Q: What chemical problem does this site pose?

A: The target is an Arf family GTPase. The site combines a strand bearing a tryptophan, a loop of mixed charge and an acidic helix, so a binder must compensate for the water it displaces from polar groups. All structures and binding effects here come from computation rather than measurement.

Q: The target sequence is: MGQAFSFGNIFSKLWGTNKEIRILILGLDGAGKTTILYRLQMGEVVTTKPTIGFNVETLKYKNITLNIWDLGGQTSIRPYWRCYYSNTSAVIFVVDSTDKDRIDTACKELHQMLKEEELQDSALLVFANKQDQPGAMTAAEVSQALSLTDLKDRSWSIVASSAIKGEGLTEGLDWLMDVIKDEQL

The starting nanobody is: QVQLQESGGGLVMTGGSLRLSCAVSGRSISRFDMAWFRQAPGKEREFVSGMRGRSGSTYSADSVKDRFTISRDKTKNTVYLQMNSLKPEDTAVYYCAAVGISPYYAINNPEDFAYWGQGTQVTVSS

This is the structural model for those sequences.
Amino acid sequence: MGQAFSFGNIFSKLWGTNKEIRILILGLDGAGKTTILYRLQMGEVVTTKPTIGFNVETLKYKNITLNIWDLGGQTSIRPYWRCYYSNTSAVIFVVDSTDKDRIDTACKELHQMLKEEELQDSALLVFANKQDQPGAMTAAEVSQALSLTDLKDRSWSIVASSAIKGEGLTEGLDWLMDVIKDEQL
Amino acid sequence: QVQLQESGGGLVMTGGSLRLSCAVSGRSISRFDMAWFRQAPGKEREFVSGMRGRSGSTYSADSVKDRFTISRDKTKNTVYLQMNSLKPEDTAVYYCAAVGISPYYAINNPEDFAYWGQGTQVTVSS
Repeated sequence: MGQAFSFGNIFSKLWGTNKEIRILILGLDGAGKTTILYRLQMGEVVTTKPTIGFNVETLKYKNITLNIWDLGGQTSIRPYWRCYYSNTSAVIFVVDSTDKDRIDTACKELHQMLKEEELQDSALLVFANKQDQPGAMTAAEVSQALSLTDLKDRSWSIVASSAIKGEGLTEGLDWLMDVIKDEQL
Repeated sequence: QVQLQESGGGLVMTGGSLRLSCAVSGRSISRFDMAWFRQAPGKEREFVSGMRGRSGSTYSADSVKDRFTISRDKTKNTVYLQMNSLKPEDTAVYYCAAVGISPYYAINNPEDFAYWGQGTQVTVSS
């Protein structure tokens, strides 16, 4: 809680398997994805630039691969996103809970992405992030704005979080690791 | 596409037993919370018994909890409802239902479920 401890040990539930586990961490810019990545303290982060305007941060440790990038931007880069969808076990979608102006944009990007055939079997964890800030939408309000209850054919959950304080991350990641283990092992 | 098919219904005497089956195709039952509902003539559909796909925890309506048991066989991708000590009041069409795993769906609320079987008739005679 508020400590700079590594949360990467939660992934140890999956380390003893023979299966490659691929997870995407996505969301609009400024949602807090990078802060979550640093708190994992699991392996070395490598940045790749598949094309101009598209940067991907990759964290690979044991059988776990995390790919992180910002949703949005020019439509010309969207075909390059598809290169990362194959064999994805889960998507972590990070939302700035204070950014009411862009929550509808986040909703559209999320649902458009989830329609991709390559992602139909992936689980979804949403972090309603930045709960440490005044005026943050509750997890229930974010869930409604993102229409998460429409996702009845997919495993999903939403957790309130503050990446800066390290709150909520363990709860969300524990749920996700259990779902991946149950669905793929 | 996910499909649910119930079987095992029929006519049984009071005090008898039946086992209902729900065969699921299109996706592993491990990806779903599963439940049985029933609907008697002129009544609303009511929860009977359910199982959380992740934990395997089971829940049953008070009226059946000592008599009915939900179970599953992951290798056959099938969910079962063992019904013992049947009463005339148990006469209904029994439906199997499935929904994606989320802590935000209630196991006993039919409005939360996405997939439904066609139903199988259970008739308990005196």

With each chain numbered sequentially, where do they meet?

A: The binder's CDR3 runs along target residues Lys152 to Ile158, CDR1 reaches target Asp121, Asp153 and Glu183, and CDR2 meets target Asp178. This design begins as the incumbent, the best so far, on which each new design builds.

Q: Does the binder lose affinity with Gly100 to Pro, Phe113 to Glu and Tyr115 to Thr?

A: Yes, predicted affinity falls sharply, and no reliable pose emerges. Among these CDR3 residues, Gly100 normally bonds backbone to backbone with target Lys152, Tyr115 rests against target Asp153, and Phe113 has no consistent contact. Proline could disrupt the backbone pairing, but its effect isn't isolated.

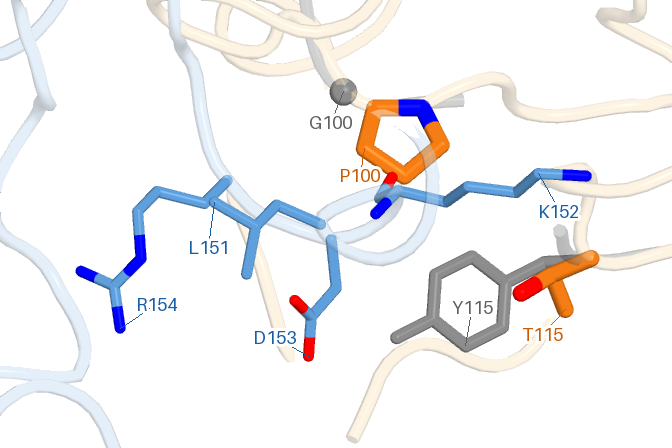
Gly100 to Pro and Tyr115 to Thr are overlaid on the earlier pose near target Lys152 and Asp153, with old side chains gray, new ones orange and target residues blue. Each close-up shows one of several predicted models, with close polar atoms joined by dashes; the text follows the consensus of the predictions, so the two can differ.

Q: True or false: Ile101 to Thr, Pro103 to Trp and Tyr115 to Phe change binding very little.

A: False; predicted binding deteriorates greatly, leaving no trustworthy placement. In the incumbent's CDR3, these positions meet target Trp156, Ser157 and Asp153, respectively. Tryptophan might crowd the strand, though any of the three could be responsible.

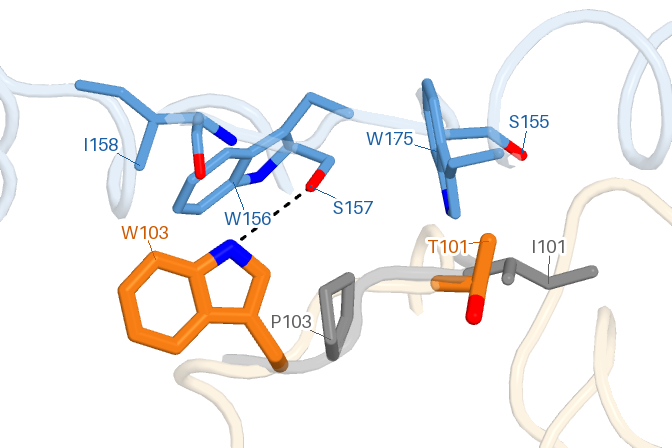
Ile101 to Thr and Pro103 to Trp appear beside target Trp156, Ser157 and Trp175.

Q: Could Arg54 to Pro give a tighter hold?

A: Yes, a much tighter predicted hold, making this the incumbent. This CDR2 position trades a salt bridge with target Asp178 for packing against both Asp178 and Val179. Framework Arg72 and Lys74 gain salt bridges to target Asp182, and binder Ser30 meets target Glu183. The compact, rigid ring may let the binder settle against the helix.

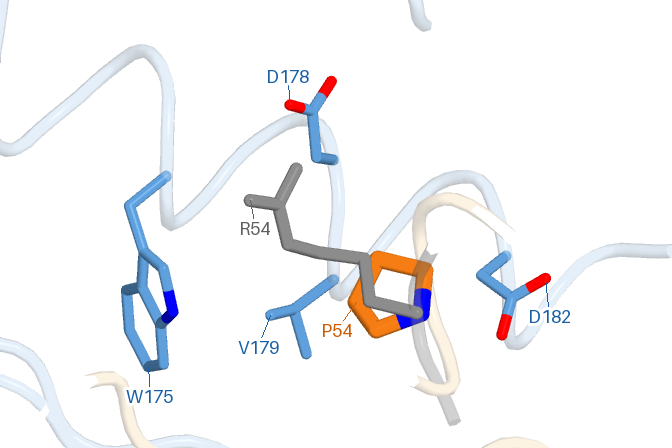
Arg54 to Pro appears with target Asp178, Val179 and Asp182.

Q: How would you describe the impact of Arg31 to Lys, Ser102 to Thr and Asp112 to Ser?

A: Strongly negative, by prediction. In CDR1, Lys31 keeps the bonds to target Asp121 and Glu183, though its packing shifts to Asp121. In CDR3, Thr102 still bonds to target Trp156, and position 112 still only grazes target Lys152. Such small differences don't explain the loss.

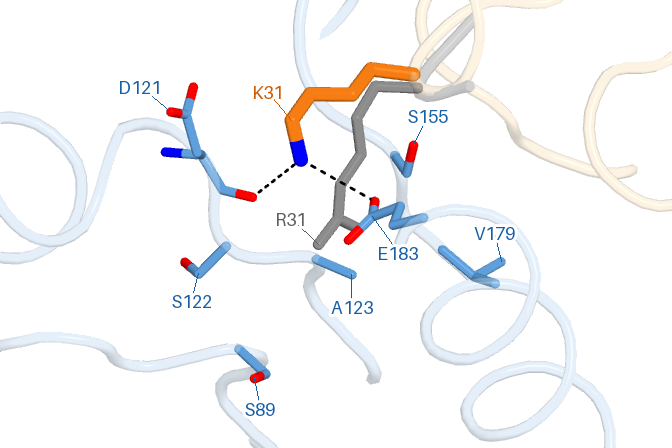
Arg31 to Lys appears near target Asp121 and Glu183.

Q: Does Tyr105 to Leu cost affinity?

A: Yes, predicted affinity is lost. This CDR3 tyrosine lies against target Thr149, Lys152 and Trp156, hydrogen bonding to Trp156 and the Thr149 backbone. Leucine lacks the hydroxyl and only brushes that patch. Binder Pro54 and Arg72 also lose helix contacts.

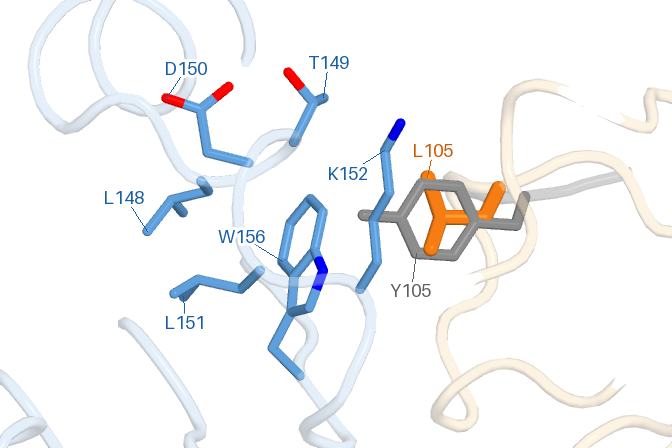
Tyr105 to Leu appears among target Thr149, Lys152 and Trp156.

Q: True or false: Pro54 to Gln makes little difference.

A: False; modelled binding deteriorates. Glutamine touches target Asp178 but not Val179, and the contacts gained by binder Ser30, Arg72 and Lys74 disappear. Like arginine, it may be too long and flexible for close seating.

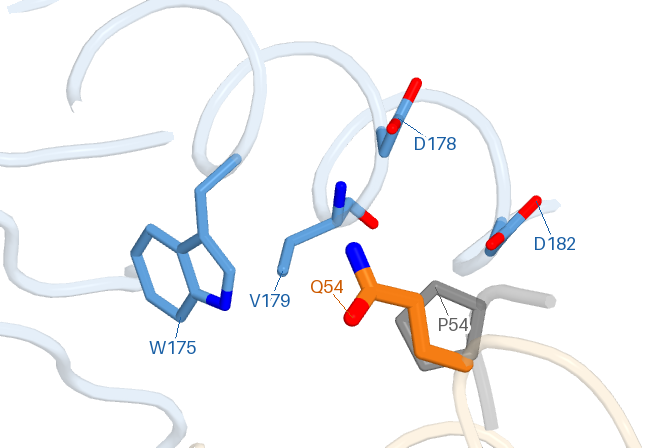
Pro54 to Gln appears beside target Asp178 and Val179.

Q: Could Ser102 to Asn tighten the hold?

A: No, a looser hold is predicted. Asparagine still touches target Trp156 but loses the hydrogen bond to its backbone, while binder Pro54 loses its helix packing. Serine's short reach seems to suit that bond.

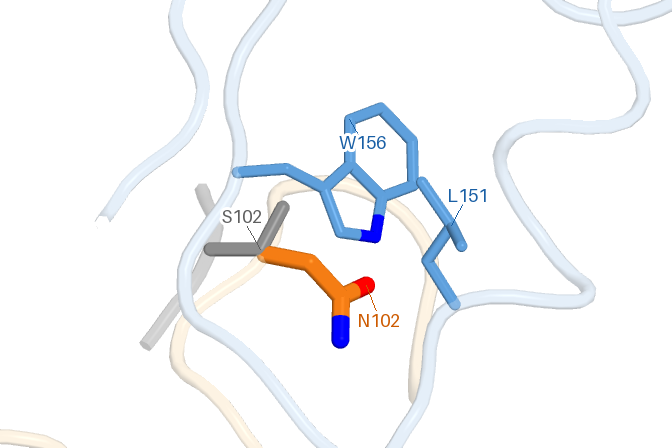
Ser102 to Asn appears with target Leu151 and Trp156.

Q: What is the impact of Ser102 to Glu?

A: Very negative, the prediction says, with no dependable pose. Where serine bonds to the backbone of target Trp156, a longer, charged side chain is probably hard to accommodate.

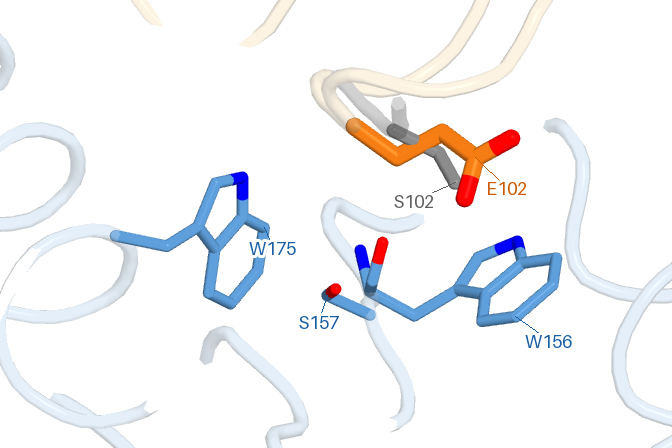
Ser102 to Glu is overlaid on the earlier pose near target Trp156, Ser157 and Trp175.

Q: Does the Val99 to Phe design lose affinity?

A: Yes, computed affinity drops. Valine in CDR3 sits against target Lys152, whereas phenylalanine hardly meets it, despite new contacts elsewhere. The larger ring apparently fits less well along the lysine's hydrocarbon stem.

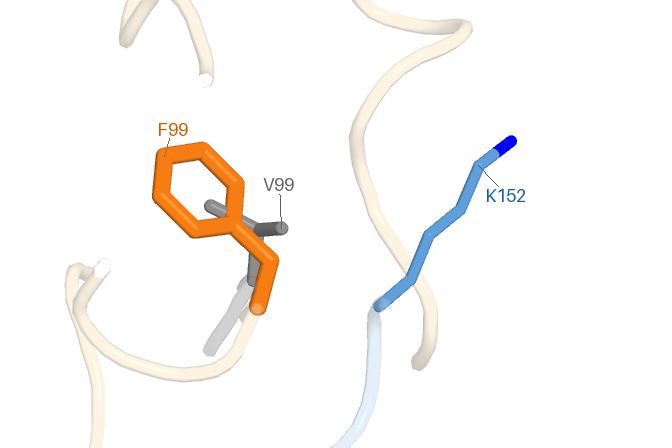
Val99 to Phe appears beside target Lys152.

Q: True or false: Phe32 to Tyr leaves binding about the same.

A: False; predicted binding improves, and this becomes the incumbent. The CDR1 phenylalanine has no lasting contact, but tyrosine's added hydroxyl allows a hydrogen bond to target Asp153. That aspartate also gains a salt bridge from binder Arg27 and a hydrogen bond from binder Tyr115, suggesting a mutually supporting network.

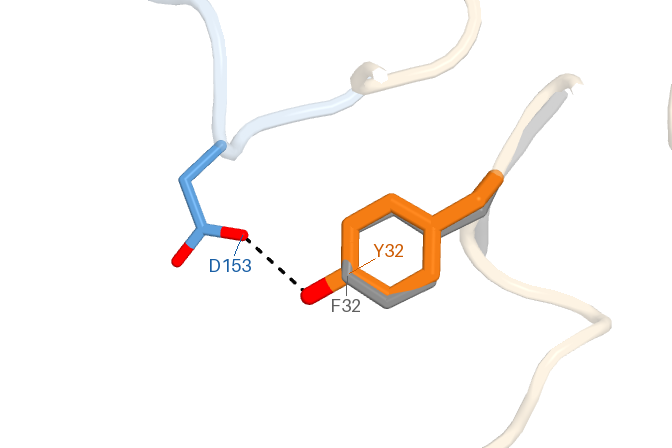
Phe32 to Tyr appears with target Asp153.

Q: Could Arg31 to Lys, Ser102 to Gly and Tyr104 to Arg strengthen the hold?

A: No, the expected hold is far looser, and the pose is uncertain. The replacements put at risk Arg31's salt bridges to target Asp121 and Glu183, Ser102's bond to target Trp156, and CDR3 Tyr104's packing along target Trp156 to Ile158. Their individual costs can't be separated.

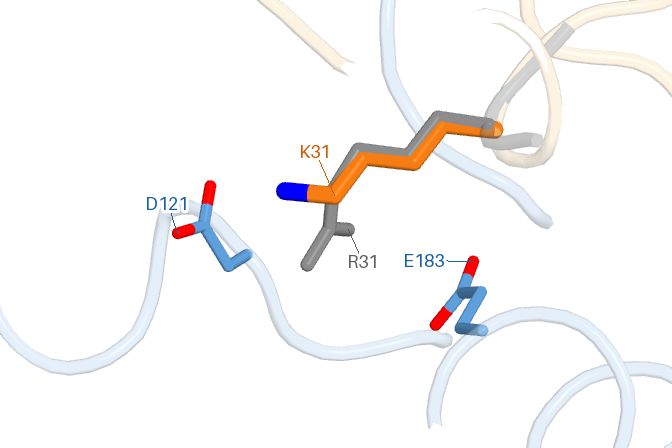
Arg31 to Lys is overlaid on the earlier pose near target Asp121 and Glu183.

Q: How do Gly53 to Tyr, Tyr104 to His and Tyr105 to Leu affect binding?

A: Positively, by prediction, and all three enter the incumbent. His104 preserves the strand packing and the bond to target Ile158's backbone, adding a hydrogen bond to target Ser157. Leu105 touches target Thr149 and Trp156 without tyrosine's hydrogen bonds, while CDR2 position 53 still only skims target Asp182. Since Leu105 alone is unfavorable in the earlier design, histidine may be compensating, but that is inference.

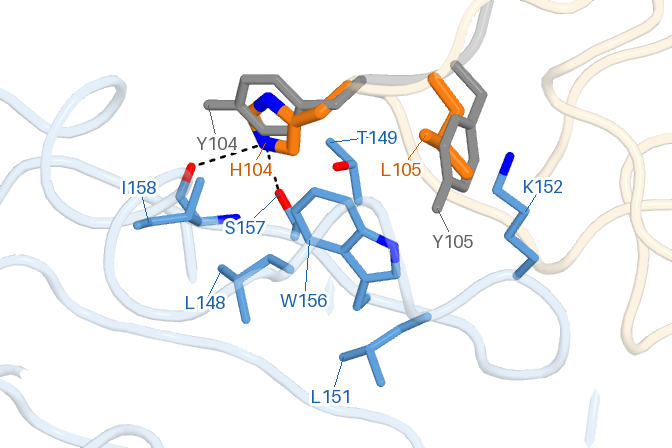
Tyr104 to His and Tyr105 to Leu appear with target Thr149, Trp156, Ser157 and Ile158.

Q: Is affinity lost with Pro54 to Arg, His104 to Tyr and Asn108 to Asp?

A: Yes, modelled affinity declines. The reversions remove packing with target Val179 and the hydrogen bond to target Ser157, and binder Arg72 loses its salt bridge. CDR3 position 108 has no stable contact either way. The reversions are plausible causes, though neither is isolated here.

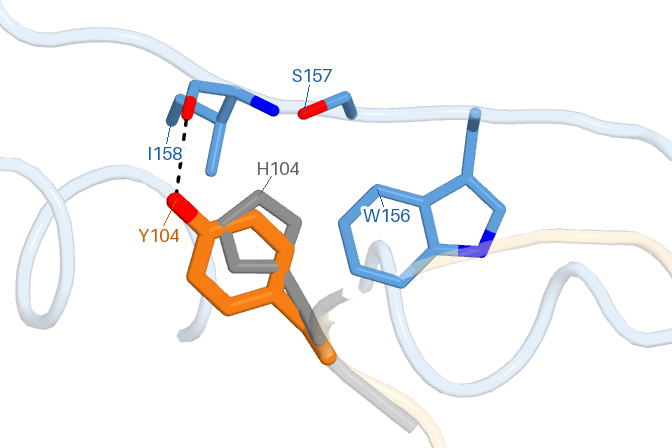
His104 to Tyr appears along target Trp156, Ser157 and Ile158.

Q: True or false: Arg31 to Lys, Gly100 to Asn and Ile101 to Thr scarcely alter binding.

A: False; computed binding deteriorates badly. Backbone bonds to target Lys152 and Trp156 survive, and Asn100 adds packing. However, position 31's salt bridge moves from target Glu183 to Asp121, Thr101 loses contact with that glutamate, and binder Arg27 loses its bonds to target Gln120 and Asp153. A disturbed CDR1 network may be the cost.

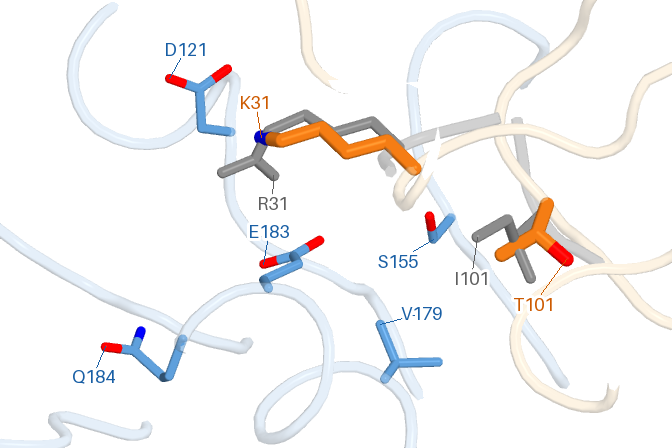
Ile101 to Thr and Arg31 to Lys appear near target Asp121, Ser155 and Glu183.

Q: Could Tyr53 to Lys, Pro54 to Val and Ile101 to Gln give a firmer hold?

A: No, a much looser one is predicted. Lys53 gains a salt bridge to target Asp182, but binder Arg72 loses its own. Val54 keeps the helix packing, while Gln101 keeps its backbone bond but loses packing with target Ser155 and Glu183. These contacts don't clearly explain so large a drop.

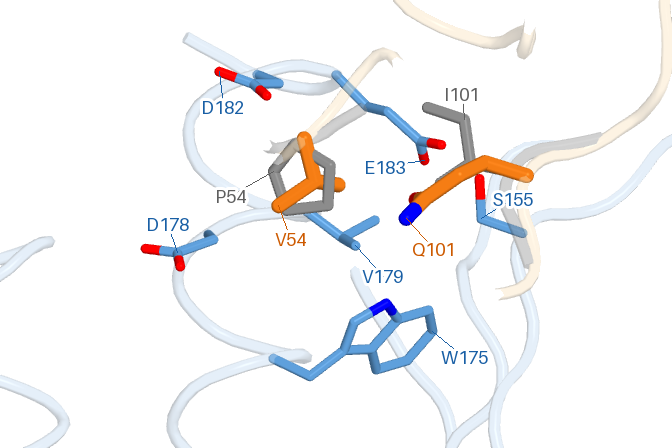
Ile101 to Gln and Pro54 to Val appear with target Ser155, Asp178, Val179 and Glu183.

Q: How would you describe the impact of Arg52 to Lys, Tyr53 to Ser and Ile101 to Ala?

A: Positive in the prediction, so this becomes the incumbent. Neither new CDR2 residue makes a persistent contact, and Ala101 sheds isoleucine's packing while keeping the backbone bond to target Trp156. Binder Ser30 and Arg31 gain bonds to the backbones of target Asp182 and Gln120, respectively, as other CDR1 bonds disappear. Smaller side chains may let the loops resettle, but no single replacement earns the credit.

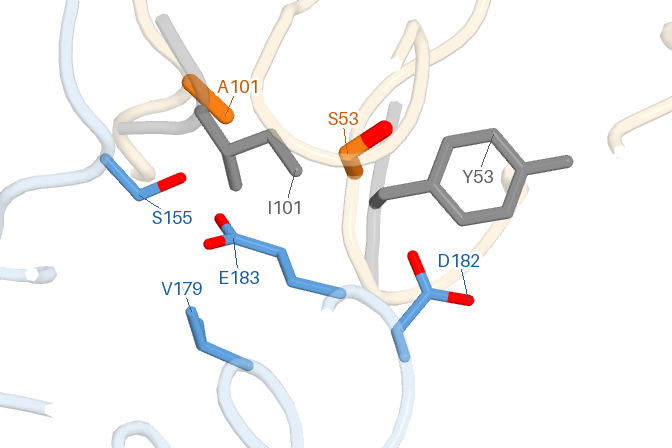
Ile101 to Ala and Tyr53 to Ser appear near target Ser155, Asp182 and Glu183.

Q: Which design is best overall?

A: That one, with a confidently modelled interface and far better predicted binding than the start. It carries Tyr32, Lys52, Ser53, Pro54, Ala101, His104 and Leu105: QVQLQESGGGLVMTGGSLRLSCAVSGRSISRYDMAWFRQAPGKEREFVSGMKSPSGSTYSADSVKDRFTISRDKTKNTVYLQMNSLKPEDTAVYYCAAVGASPHLAINNPEDFAYWGQGTQVTVSS

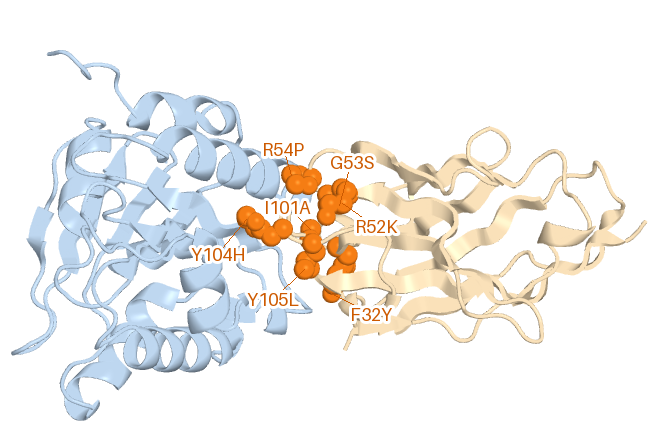
The final complex shows the target in pale blue and the binder in pale orange, with side chains that differ from the start as orange spheres.

Q: What does this target want from a binder?

A: The predictions favor a CDR3 whose backbone at positions 100 and 101 pairs with target Lys152 and Trp156. Compact Val99, Gly100, Ala101, Ser102 and Pro103 suit this stretch, followed by a ring at 104 that both packs and hydrogen bonds. They also favor tyrosines at 32 and 115 around target Asp153, proline at 54 against the helix, and basic Arg72 and Lys74 facing target Asp182.

They disfavor bulk at 99, longer side chains at 102, long polar ones at 54, and leucine at 105 on its own. Arg31 looks worth keeping, although lysine there appears only alongside other replacements.